# Designing a nanobody against tropinone reductase I

The target is tropinone reductase I from Pentapetalae, possibly just one domain of it.

Target sequence: MAEAKINLGDRWSLKGLTALVTGGSRGIGHAIVEELARSGAVVHTCSRSQRDLHERLLEWESKGLKVTGSVCDLISRDEREKLMETVSSAFDGKLNILVSLAPY

Starting nanobody, numbered sequentially along the chain: QVQLQESGGGLVQAGGSLRLSCAASGRTSSIKTVGWFRQAPGKEREFVATVLLSDDSTVYADFVKGRFTLSRDNAKNMVYLQMNSLKPEDTAVYYCGAMKPPIFSLRPEHYDYWGQGTQVTVSS

In silico complex, binder last:
């Protein structure tokens, strides 16, 4: 039989999975992005503030975390729809994890 | 398919300027993001700058500190990197990369297409 410990360890890793975290440039969203990326996920996030997003992207790159980003005002339906099109394109249609944080 | 070709590299004294060009050909309507990276001998490719072709929004690496500027000419499928106030530590092979989704990525593994590179050498 396969070692249950070895198999369970692999199943708790997020390696190979894709994630979208809306509003990941600050607060709880920022923490979630980092935790998912440290667990091995490829994470896409968004912010309505291009400056905040760019600052976070540079920070995550310095930590070796696999994070991409786009600017999105989550209050706008058109921008949310464009975000989902962008994410679908970036992940070749394979989004595994969605963390949708409420707009602030 | 998309082909990328860099040009504009060369030898320049510290404090000087160079303008690098990235020419895209082939099925270029599918690419939405272009980035510049550099690689010094014995080092990994390092992020320099990236631009979204839809709205020209850009991200620059911290070491750039305003010395480099991205621009482009849509009619010619050209992306430029104007490099001013060059320092010896800017010496590297500079590569342009491209990818299909319009996202900011600072990681070379996210770029699907690459040019052959152009050498920039900055003498002290």
């Amino acid at each position: 039989m396969a070692e249950a410990k070895i198999n369970l360890g692999d199943r708790w890793s997020l390696k190979g999975l894709t994630a979208l975290v809306t509003g990941g440039s600050r607060g709880i969203g920022h923490a979630i992005v980092e935790e998912l990326a440290r667990s091995g996920a490829v994470v896409h996030t968004c912010s309505r503030s291009q400056r905040d997003l760019h600052e976070r992207l540079l920070e995550w790159e310095s930590k070796g975390l696999k994070v991409t980003g786009s600017v999105c005002d989550l209050i706008s339906r058109d921008e949310r729809e464009k975000l989902m099109e962008t994410v679908s394109s970036a992940f070749d249609g394979k989004l595994n994890i969605l963390v949708s944080l409420a707009p602030y | 398919q998309v082909q990328l070709q860099e040009s504009g590299g060369g030898l320049v004294q510290a404090g000087g300027s160079l303008r690098l060009s990235c020419a895209a050909s082939g099925r270029t309507s599918s690419i939405k993001t272009v980035g510049w990276f550099r690689q010094a001998p014995g080092k990994e490719r390092e992020f320099v700058a990236t631009v979204l072709l839809s709205d020209d929004s850009t991200v620059y690496a911290d070491f750039v500190k305003g010395r480099f500027t991205l621009s482009r000419d849509n009619a010619k499928n050209m992306v430029y990197l104007q490099m001013n106030s060059l320092k010896p530590e800017d010496t590297a092979v500079y590569y342009c990369g491209a990818m299909k989704p319009p996202i900011f990525s600072l990681r070379p593994e996210h770029y699907d297409y690459w040019g052959q590179g152009t050498q920039v050498t900055v003498s002290s």

Every structure and effect described here comes from computational prediction, not from measurement.

## CDR2 and CDR3 around the target's H54

The first design makes the replacement T58S in the binder's CDR2, and against the starting sequence it computes as positive for binding. Both threonine and serine form a backbone hydrogen bond with the target's H54. Serine keeps the hydroxyl and drops a methyl group, which may give the loop more freedom, but the unchanged contact doesn't explain the gain. This design becomes the current lead.

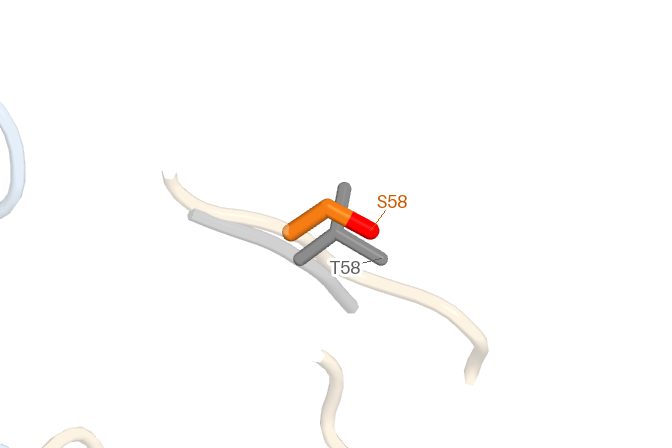
T58S, with no target residue close enough to draw; in the close-ups, old side chains are gray, new ones orange and target residues blue. Dashes in these pictures mark polar contacts in a single prediction; a bond that most other predictions lack is treated as absent in the text.

With F104L in CDR3, predicted affinity comes out far behind the current lead. F104 rests against the target's helical L53, H54 and L57, while its backbone hydrogen-bonds to the backbone of G69 on a target strand. The leucine variant has no reliable docked position. Leucine is also hydrophobic but smaller, so the ring's extra surface may matter with this particular set of neighbours. F104 stays.

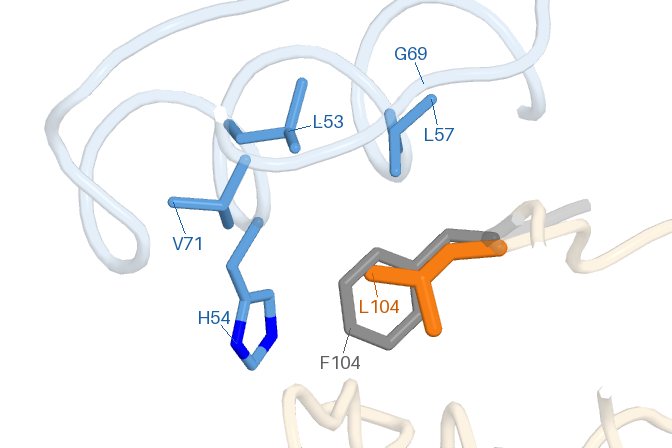
F104L with the target's L53, H54, L57, G69 and V71.

Combining P101G and I103D seems, in the model, to hurt binding badly. In the current lead, P101 touches the target's A90 and I103 lies against its H44 and T68, whereas the variant can't be placed with confidence. Glycine loosens a backbone that proline restrains, and aspartate puts a charge where hydrocarbon was packed. Either could be responsible, and both are dropped.

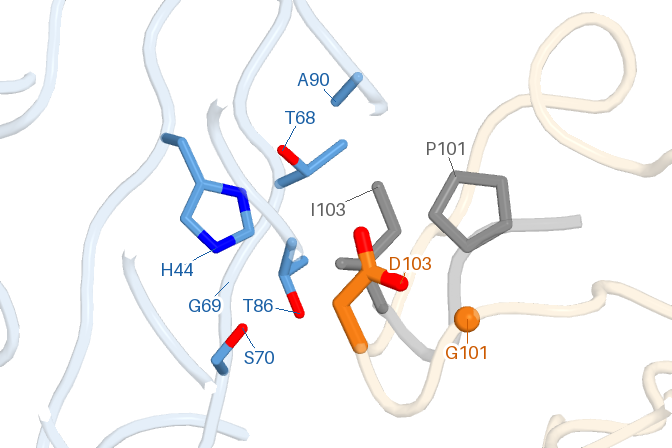
I103D and P101G with the target's H44, T68, G69, S70, T86 and A90.

Computed against the current lead, V59H with L106F is strongly negative for binding. These binder residues share one target helix, V59 meeting H54 and L58, and L106 meeting L57, L58 and E61. No dependable complex emerges after the change. Two rings may be too bulky for a surface that suits compact aliphatic groups, so the pair is set aside.

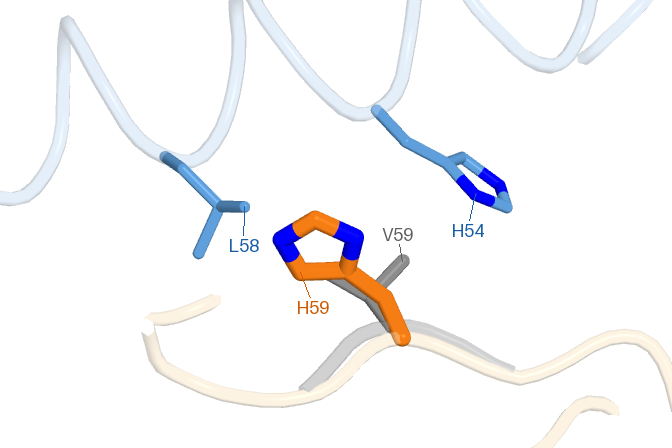
V59H, laid onto the earlier design's pose, with the target's H54 and L58.

## CDR3 along the target strand and beside A90

The predicted affinity of the design carrying I103V, S105F and R107N falls well short of the current lead. V103 still reaches the target's H44 and T68. F105 covers the target's K66, V67 and T68, where serine only grazed T68, while N107 gives up arginine's light contacts with E61, G64, L65 and K66. Elsewhere, the binder's S58 loses its hydrogen bond to H54, and its H110 leaves T68. The new packing apparently fails to pay for these losses, and none of the three is kept.

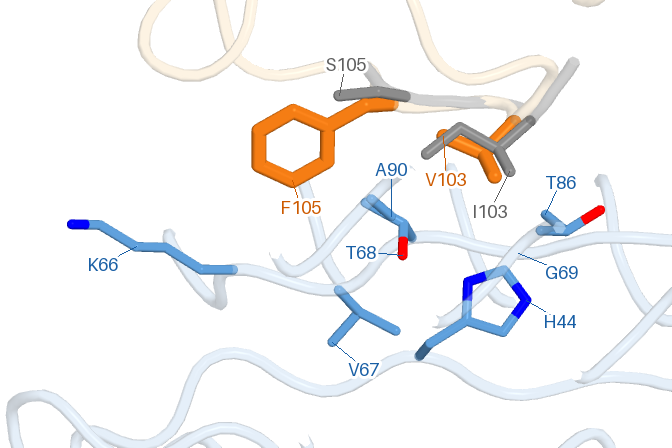
I103V and S105F with the target's H44, K66, V67, T68, G69, T86 and A90.

Together, P101V, F104L and H110N are predicted to help binding. V101 touches the target's S89 as well as A90. L104 keeps the packing against the target's L57 and the backbone bond to G69, though it no longer reaches L53 or H54, and N110 only brushes T68, where histidine packed. Meanwhile the binder's unchanged R107 gains a salt bridge to the target's E61 and settles against K66.

F104L on its own computed very poorly, so its effect depends on context. Perhaps the other replacements let CDR3 sit in a way that accommodates leucine, although neither can be credited alone. All three carry forward as the current lead.

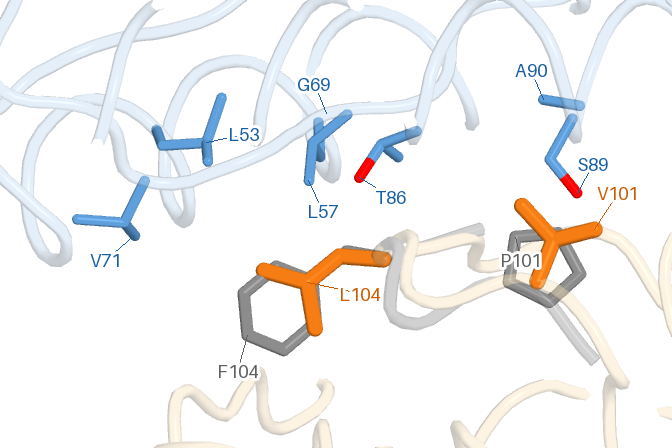
F104L and P101V with the target's L53, L57, G69, V71, T86, S89 and A90.

For S58N with V101R, the computed effect on binding is sharply negative. N58 makes a backbone hydrogen bond with the target's Q50, replacing serine's now faint contact with H54, and R101 touches the same S89 and A90 that valine did. The contacts alone don't account for the drop. One possibility is that a long, charged arginine is costly beside these small, neutral residues. The current lead stands.

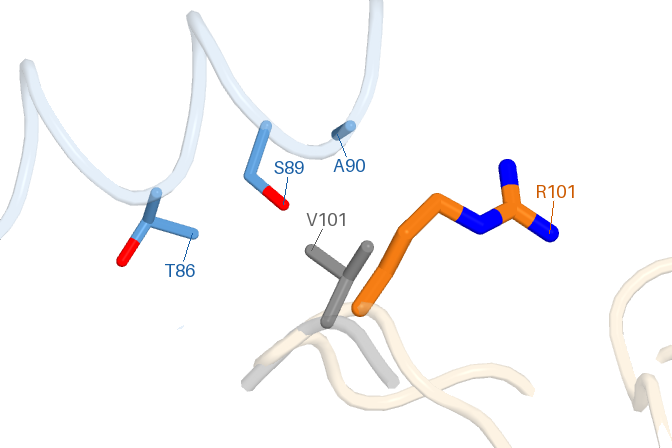
V101R with the target's T86, S89 and A90.

## The contact patch and its surroundings

The S30I variant, set against the current lead, comes out about even in predicted affinity. This CDR1 position has no lasting contact with the target as either serine or isoleucine, so the added hydrocarbon presumably has nothing to pack against. S30 is retained.

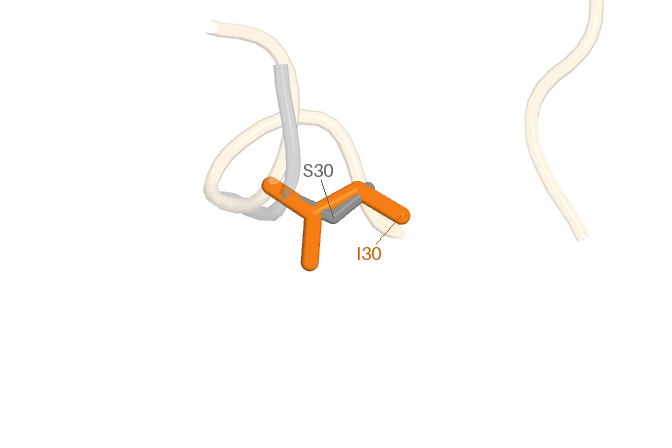
S30I, with no target residue close enough to draw.

Pairing V59E with L106F appears to do serious harm to modelled binding. The packing of V59 on the target's H54 and L58, and of L106 on its L57, L58 and E61, gives way to an uncertain pose. Glutamate would bring a charge up against a leucine, and phenylalanine may crowd the helix. L106F is common to both poor designs at this pair of positions, but since V59 changes each time, it can't take the blame alone. Neither replacement is kept.

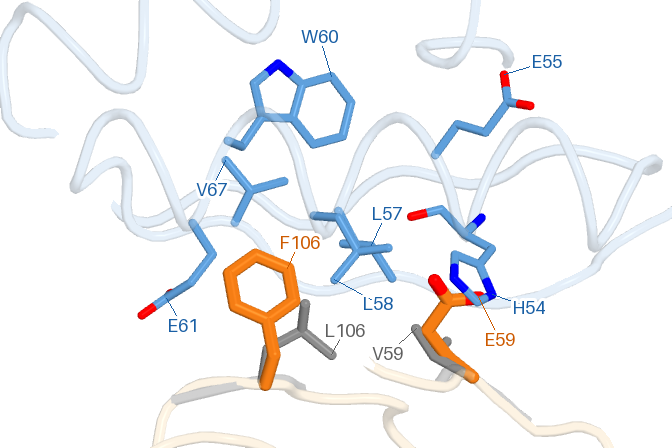
V59E and L106F, laid onto the earlier design's pose, with the target's H54, E55, L57, L58, W60, E61 and V67.

Computed M99S is strongly negative for binding relative to the current lead. Neither residue at this CDR3 position holds a consistent contact with the target, so the contacts offer no explanation. Methionine may support the loop from within the nanobody, a job that a small polar serine would do poorly. M99 stays.

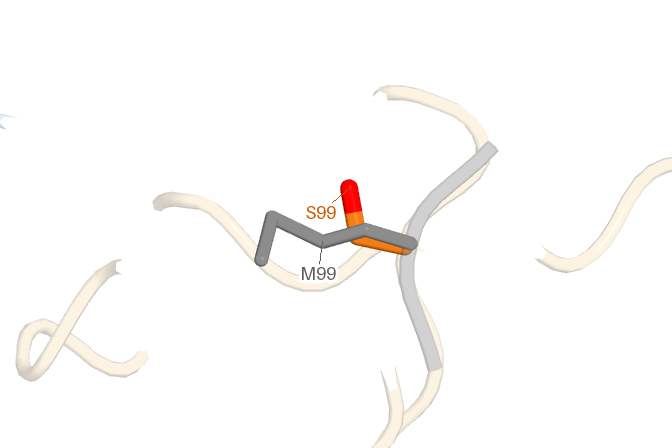
M99S, with no target residue close enough to draw.

With P102F, expected affinity ends up far below the current lead. The binder's P102 sits against the target's helical T86, and the phenylalanine variant finds no convincing pose. Proline provides a compact packing surface and a restrained backbone, and a large ring on a freer backbone plausibly upsets both. The replacement is discarded.

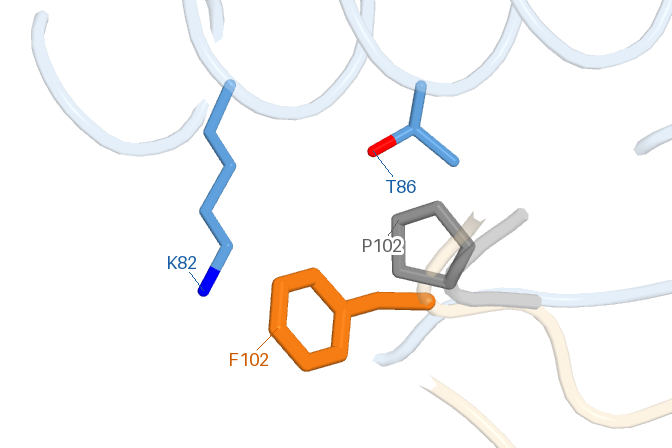
P102F with the target's K82 and T86.

The trio V101M, I103M and S105K looks very damaging to predicted binding. Beforehand, V101 meets the target's S89 and A90, I103 meets H44 and T68, and S105 just reaches T68. Afterwards, the placement is too uncertain to read contacts from. Longer, more flexible side chains may fit this close-packed stretch poorly, and lysine adds positive charge near the target's K66. The current lead is unchanged.

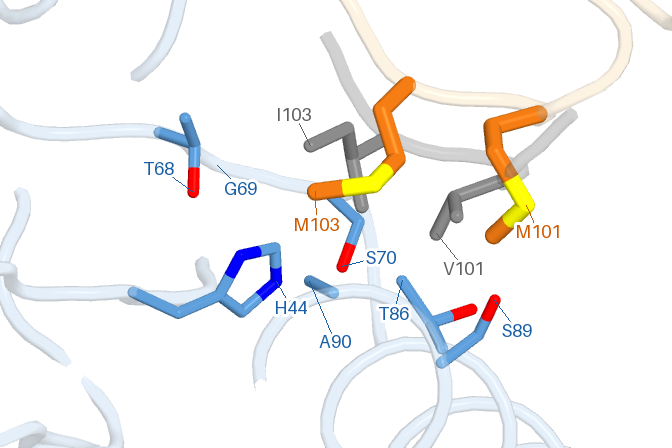
I103M and V101M with the target's H44, T68, G69, S70, T86, S89 and A90.

## CDR2 and CDR3 near the target's G69 and V71

Against the current lead, L52V with D56G computes as strongly positive for binding. Neither original CDR2 residue has a stable target contact. V52 still has none and G56 only skims the target's Q50, but the neighbouring binder residue S57 now packs against the target's V71. Glycine removes a charge and permits tighter turns, while valine changes the packing at the loop's base, so the pair may reshape CDR2 for a closer approach. Their contributions can't be separated, and both enter the current lead.

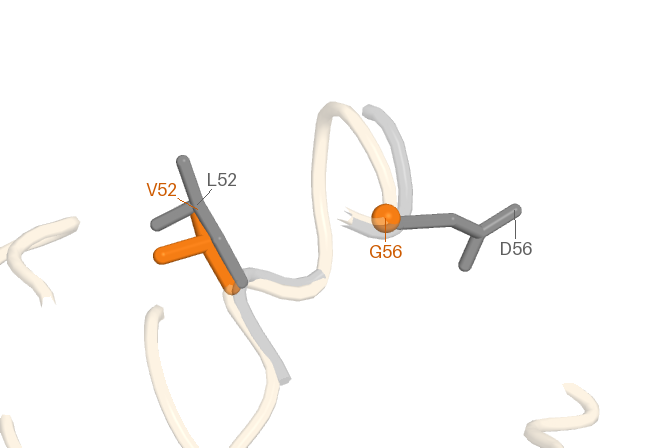
D56G and L52V, with no target residue close enough to draw.

The modelled affinity of the S57P and L104P design trails the current lead by a wide margin. Before the change, the binder's S57 touches the target's V71, and L104 lies against the target's L57 and G69, bonding to the G69 backbone. The variant has no trustworthy pose. Proline lacks a backbone NH and restricts the chain, so it could break the strand pairing at 104 or distort CDR2 at 57. Both are left out.

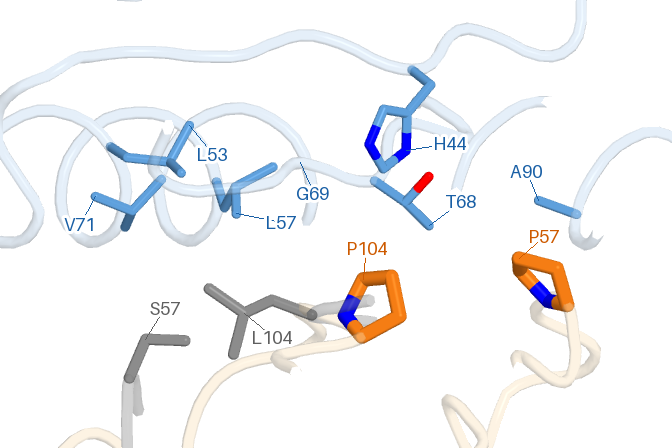
L104P and S57P with the target's H44, L53, L57, T68, G69, V71 and A90.

Making V59S, L104S and L106V together seems to weaken predicted binding greatly. The nanobody docks differently, with S59 moving to the target's E85 and V106 to its K82. S104 makes backbone bonds with G69 and V71, touches S70 and hydrogen-bonds to T86. All three positions have left the target helix carrying H54, L57 and L58, which suggests that the new polar contacts can't make up for the lost hydrophobic packing. The design isn't kept.

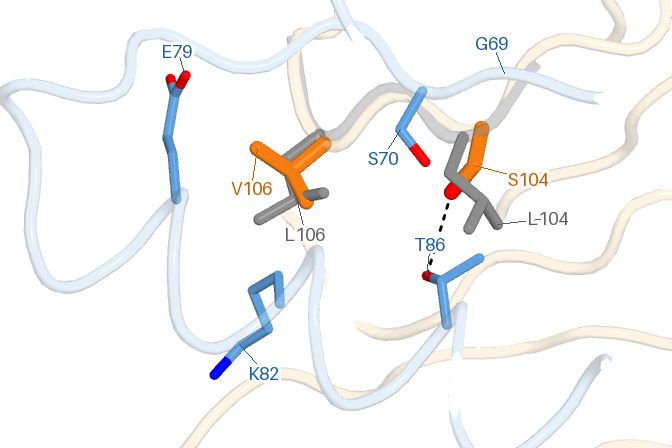
L104S and L106V, with the old binder laid onto the new pose, and the target's G69, S70, E79, K82 and T86.

Computed binding for P102E, L104T and N110L is much worse than for the current lead. E102 trades proline's packing on the target's T86 for a salt bridge to K82. T104 keeps the contact with the target's L57 and the G69 backbone bond, and L110 touches T68 as lightly as asparagine did. The binder's S57 also comes off V71. An exposed salt bridge is often worth little, and here it may not offset a looser loop and a smaller side chain at 104. All three are dropped.

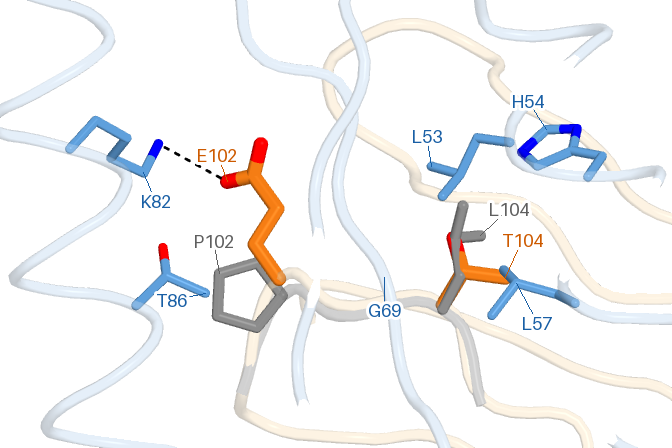
L104T and P102E with the target's L53, H54, L57, G69, K82 and T86.

## CDR3 between the target's H44 and A90

For I103P, predicted affinity lands far behind the current lead. Isoleucine packs against H44 and T68 on the target's strands, while the proline variant can't be docked with any certainty. Proline shortens the side chain's reach and constrains the backbone right beside L104's bond to G69, and either change could matter. I103 stays.

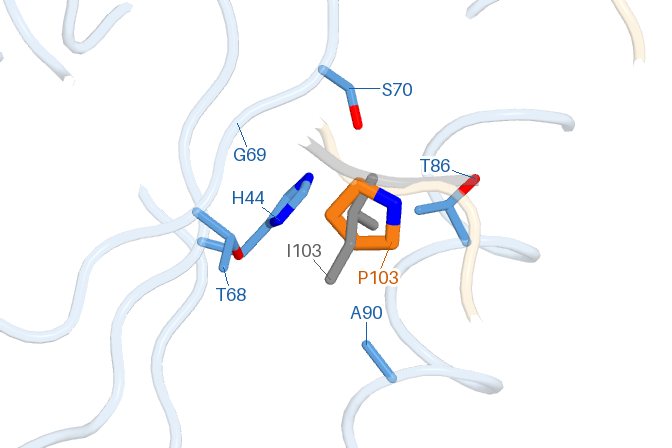
I103P with the target's H44, T68, G69, S70, T86 and A90.

In the prediction, S30I with V101P seems to make little difference to binding. Binder position 30 again stays clear of the target, and P101 covers S89 and A90 just as valine does. Either compact nonpolar residue apparently suits this spot. The binder's S57 loses V71 without an evident cost, so that contact alone probably doesn't explain the earlier CDR2 gain. The current lead is retained.

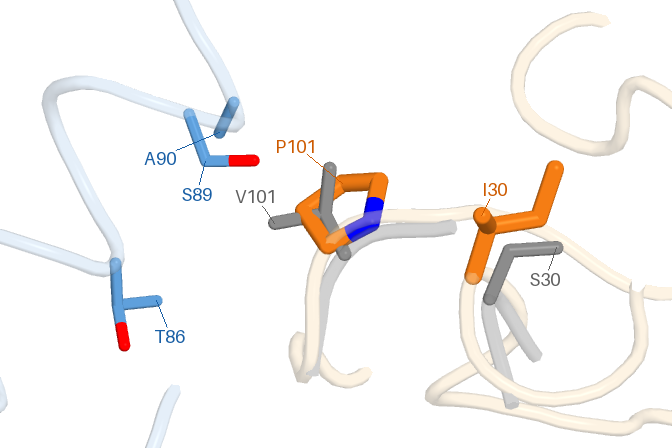
V101P and S30I with the target's T86, S89 and A90.

Computed against the current lead, I103N with L106V is heavily negative for binding. I103 had been packed against the target's H44 and T68, and L106 against its L57, L58 and E61, but the variant yields no credible complex. Asparagine makes one contact polar and valine shortens the other, which plausibly weakens the grip on both sides of L104. Neither is adopted.

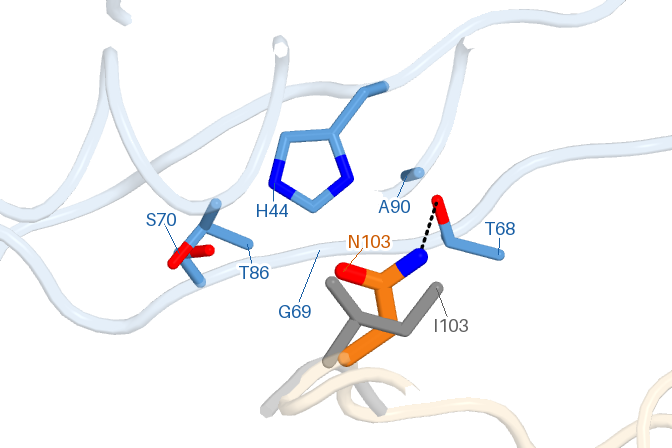
I103N with the target's H44, T68, G69, S70, T86 and A90.

## The interface as a whole

The best design overall carries L52V, D56G, T58S, P101V, F104L and H110N, and is predicted to bind far better than the starting nanobody.

Final sequence: QVQLQESGGGLVQAGGSLRLSCAASGRTSSIKTVGWFRQAPGKEREFVATVVLSDGSSVYADFVKGRFTLSRDNAKNMVYLQMNSLKPEDTAVYYCGAMKVPILSLRPENYDYWGQGTQVTVSS

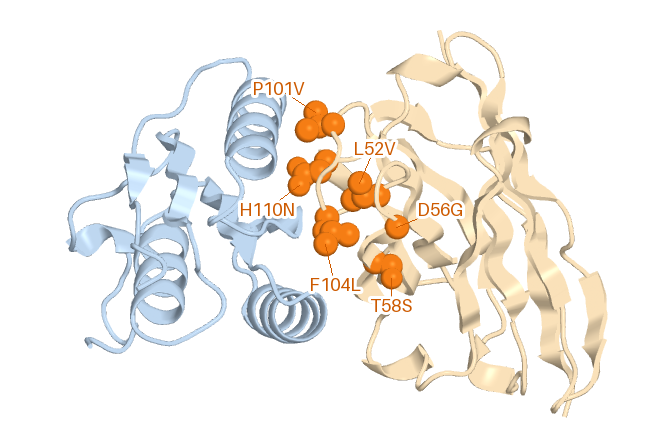
The final complex, with the target pale blue, the binder pale orange and side chains that differ from the start as orange spheres.

The predictions favor a mostly nonpolar CDR3 that spans the target's strands and flanking helices. Position 101 suits valine or proline against the target's S89 and A90, position 102 proline against T86, and position 103 isoleucine against H44 and T68. Position 104 pairs its backbone with G69 and favors a sizeable hydrophobic side chain against the target's L57, either phenylalanine or, with suitable neighbours, leucine. The binder's L106 covers the target's L57, L58 and E61, and R107 adds a salt bridge to E61 and packing on K66.

On the CDR2 side, the models favor V52 and G56 together, serine at 58, and V59 against the target's H54 and L58. In the confidently modelled final complex, the binder's S57 touches V71, while S58 and the framework residue Y60 make backbone hydrogen bonds with the target's Q50 and H54, respectively.

The clearest things to avoid are serine at 99, phenylalanine at 102 and proline at 103, each predicted to be very costly alone. Charged, polar or bulkier residues at 59, 101 and 103, proline or small polar residues at 104, and size changes at 106 also compute poorly, though always alongside other replacements. Throughout, the predictions favor preserving the snug hydrophobic fit and the G69 backbone pairing over trading them for new polar contacts.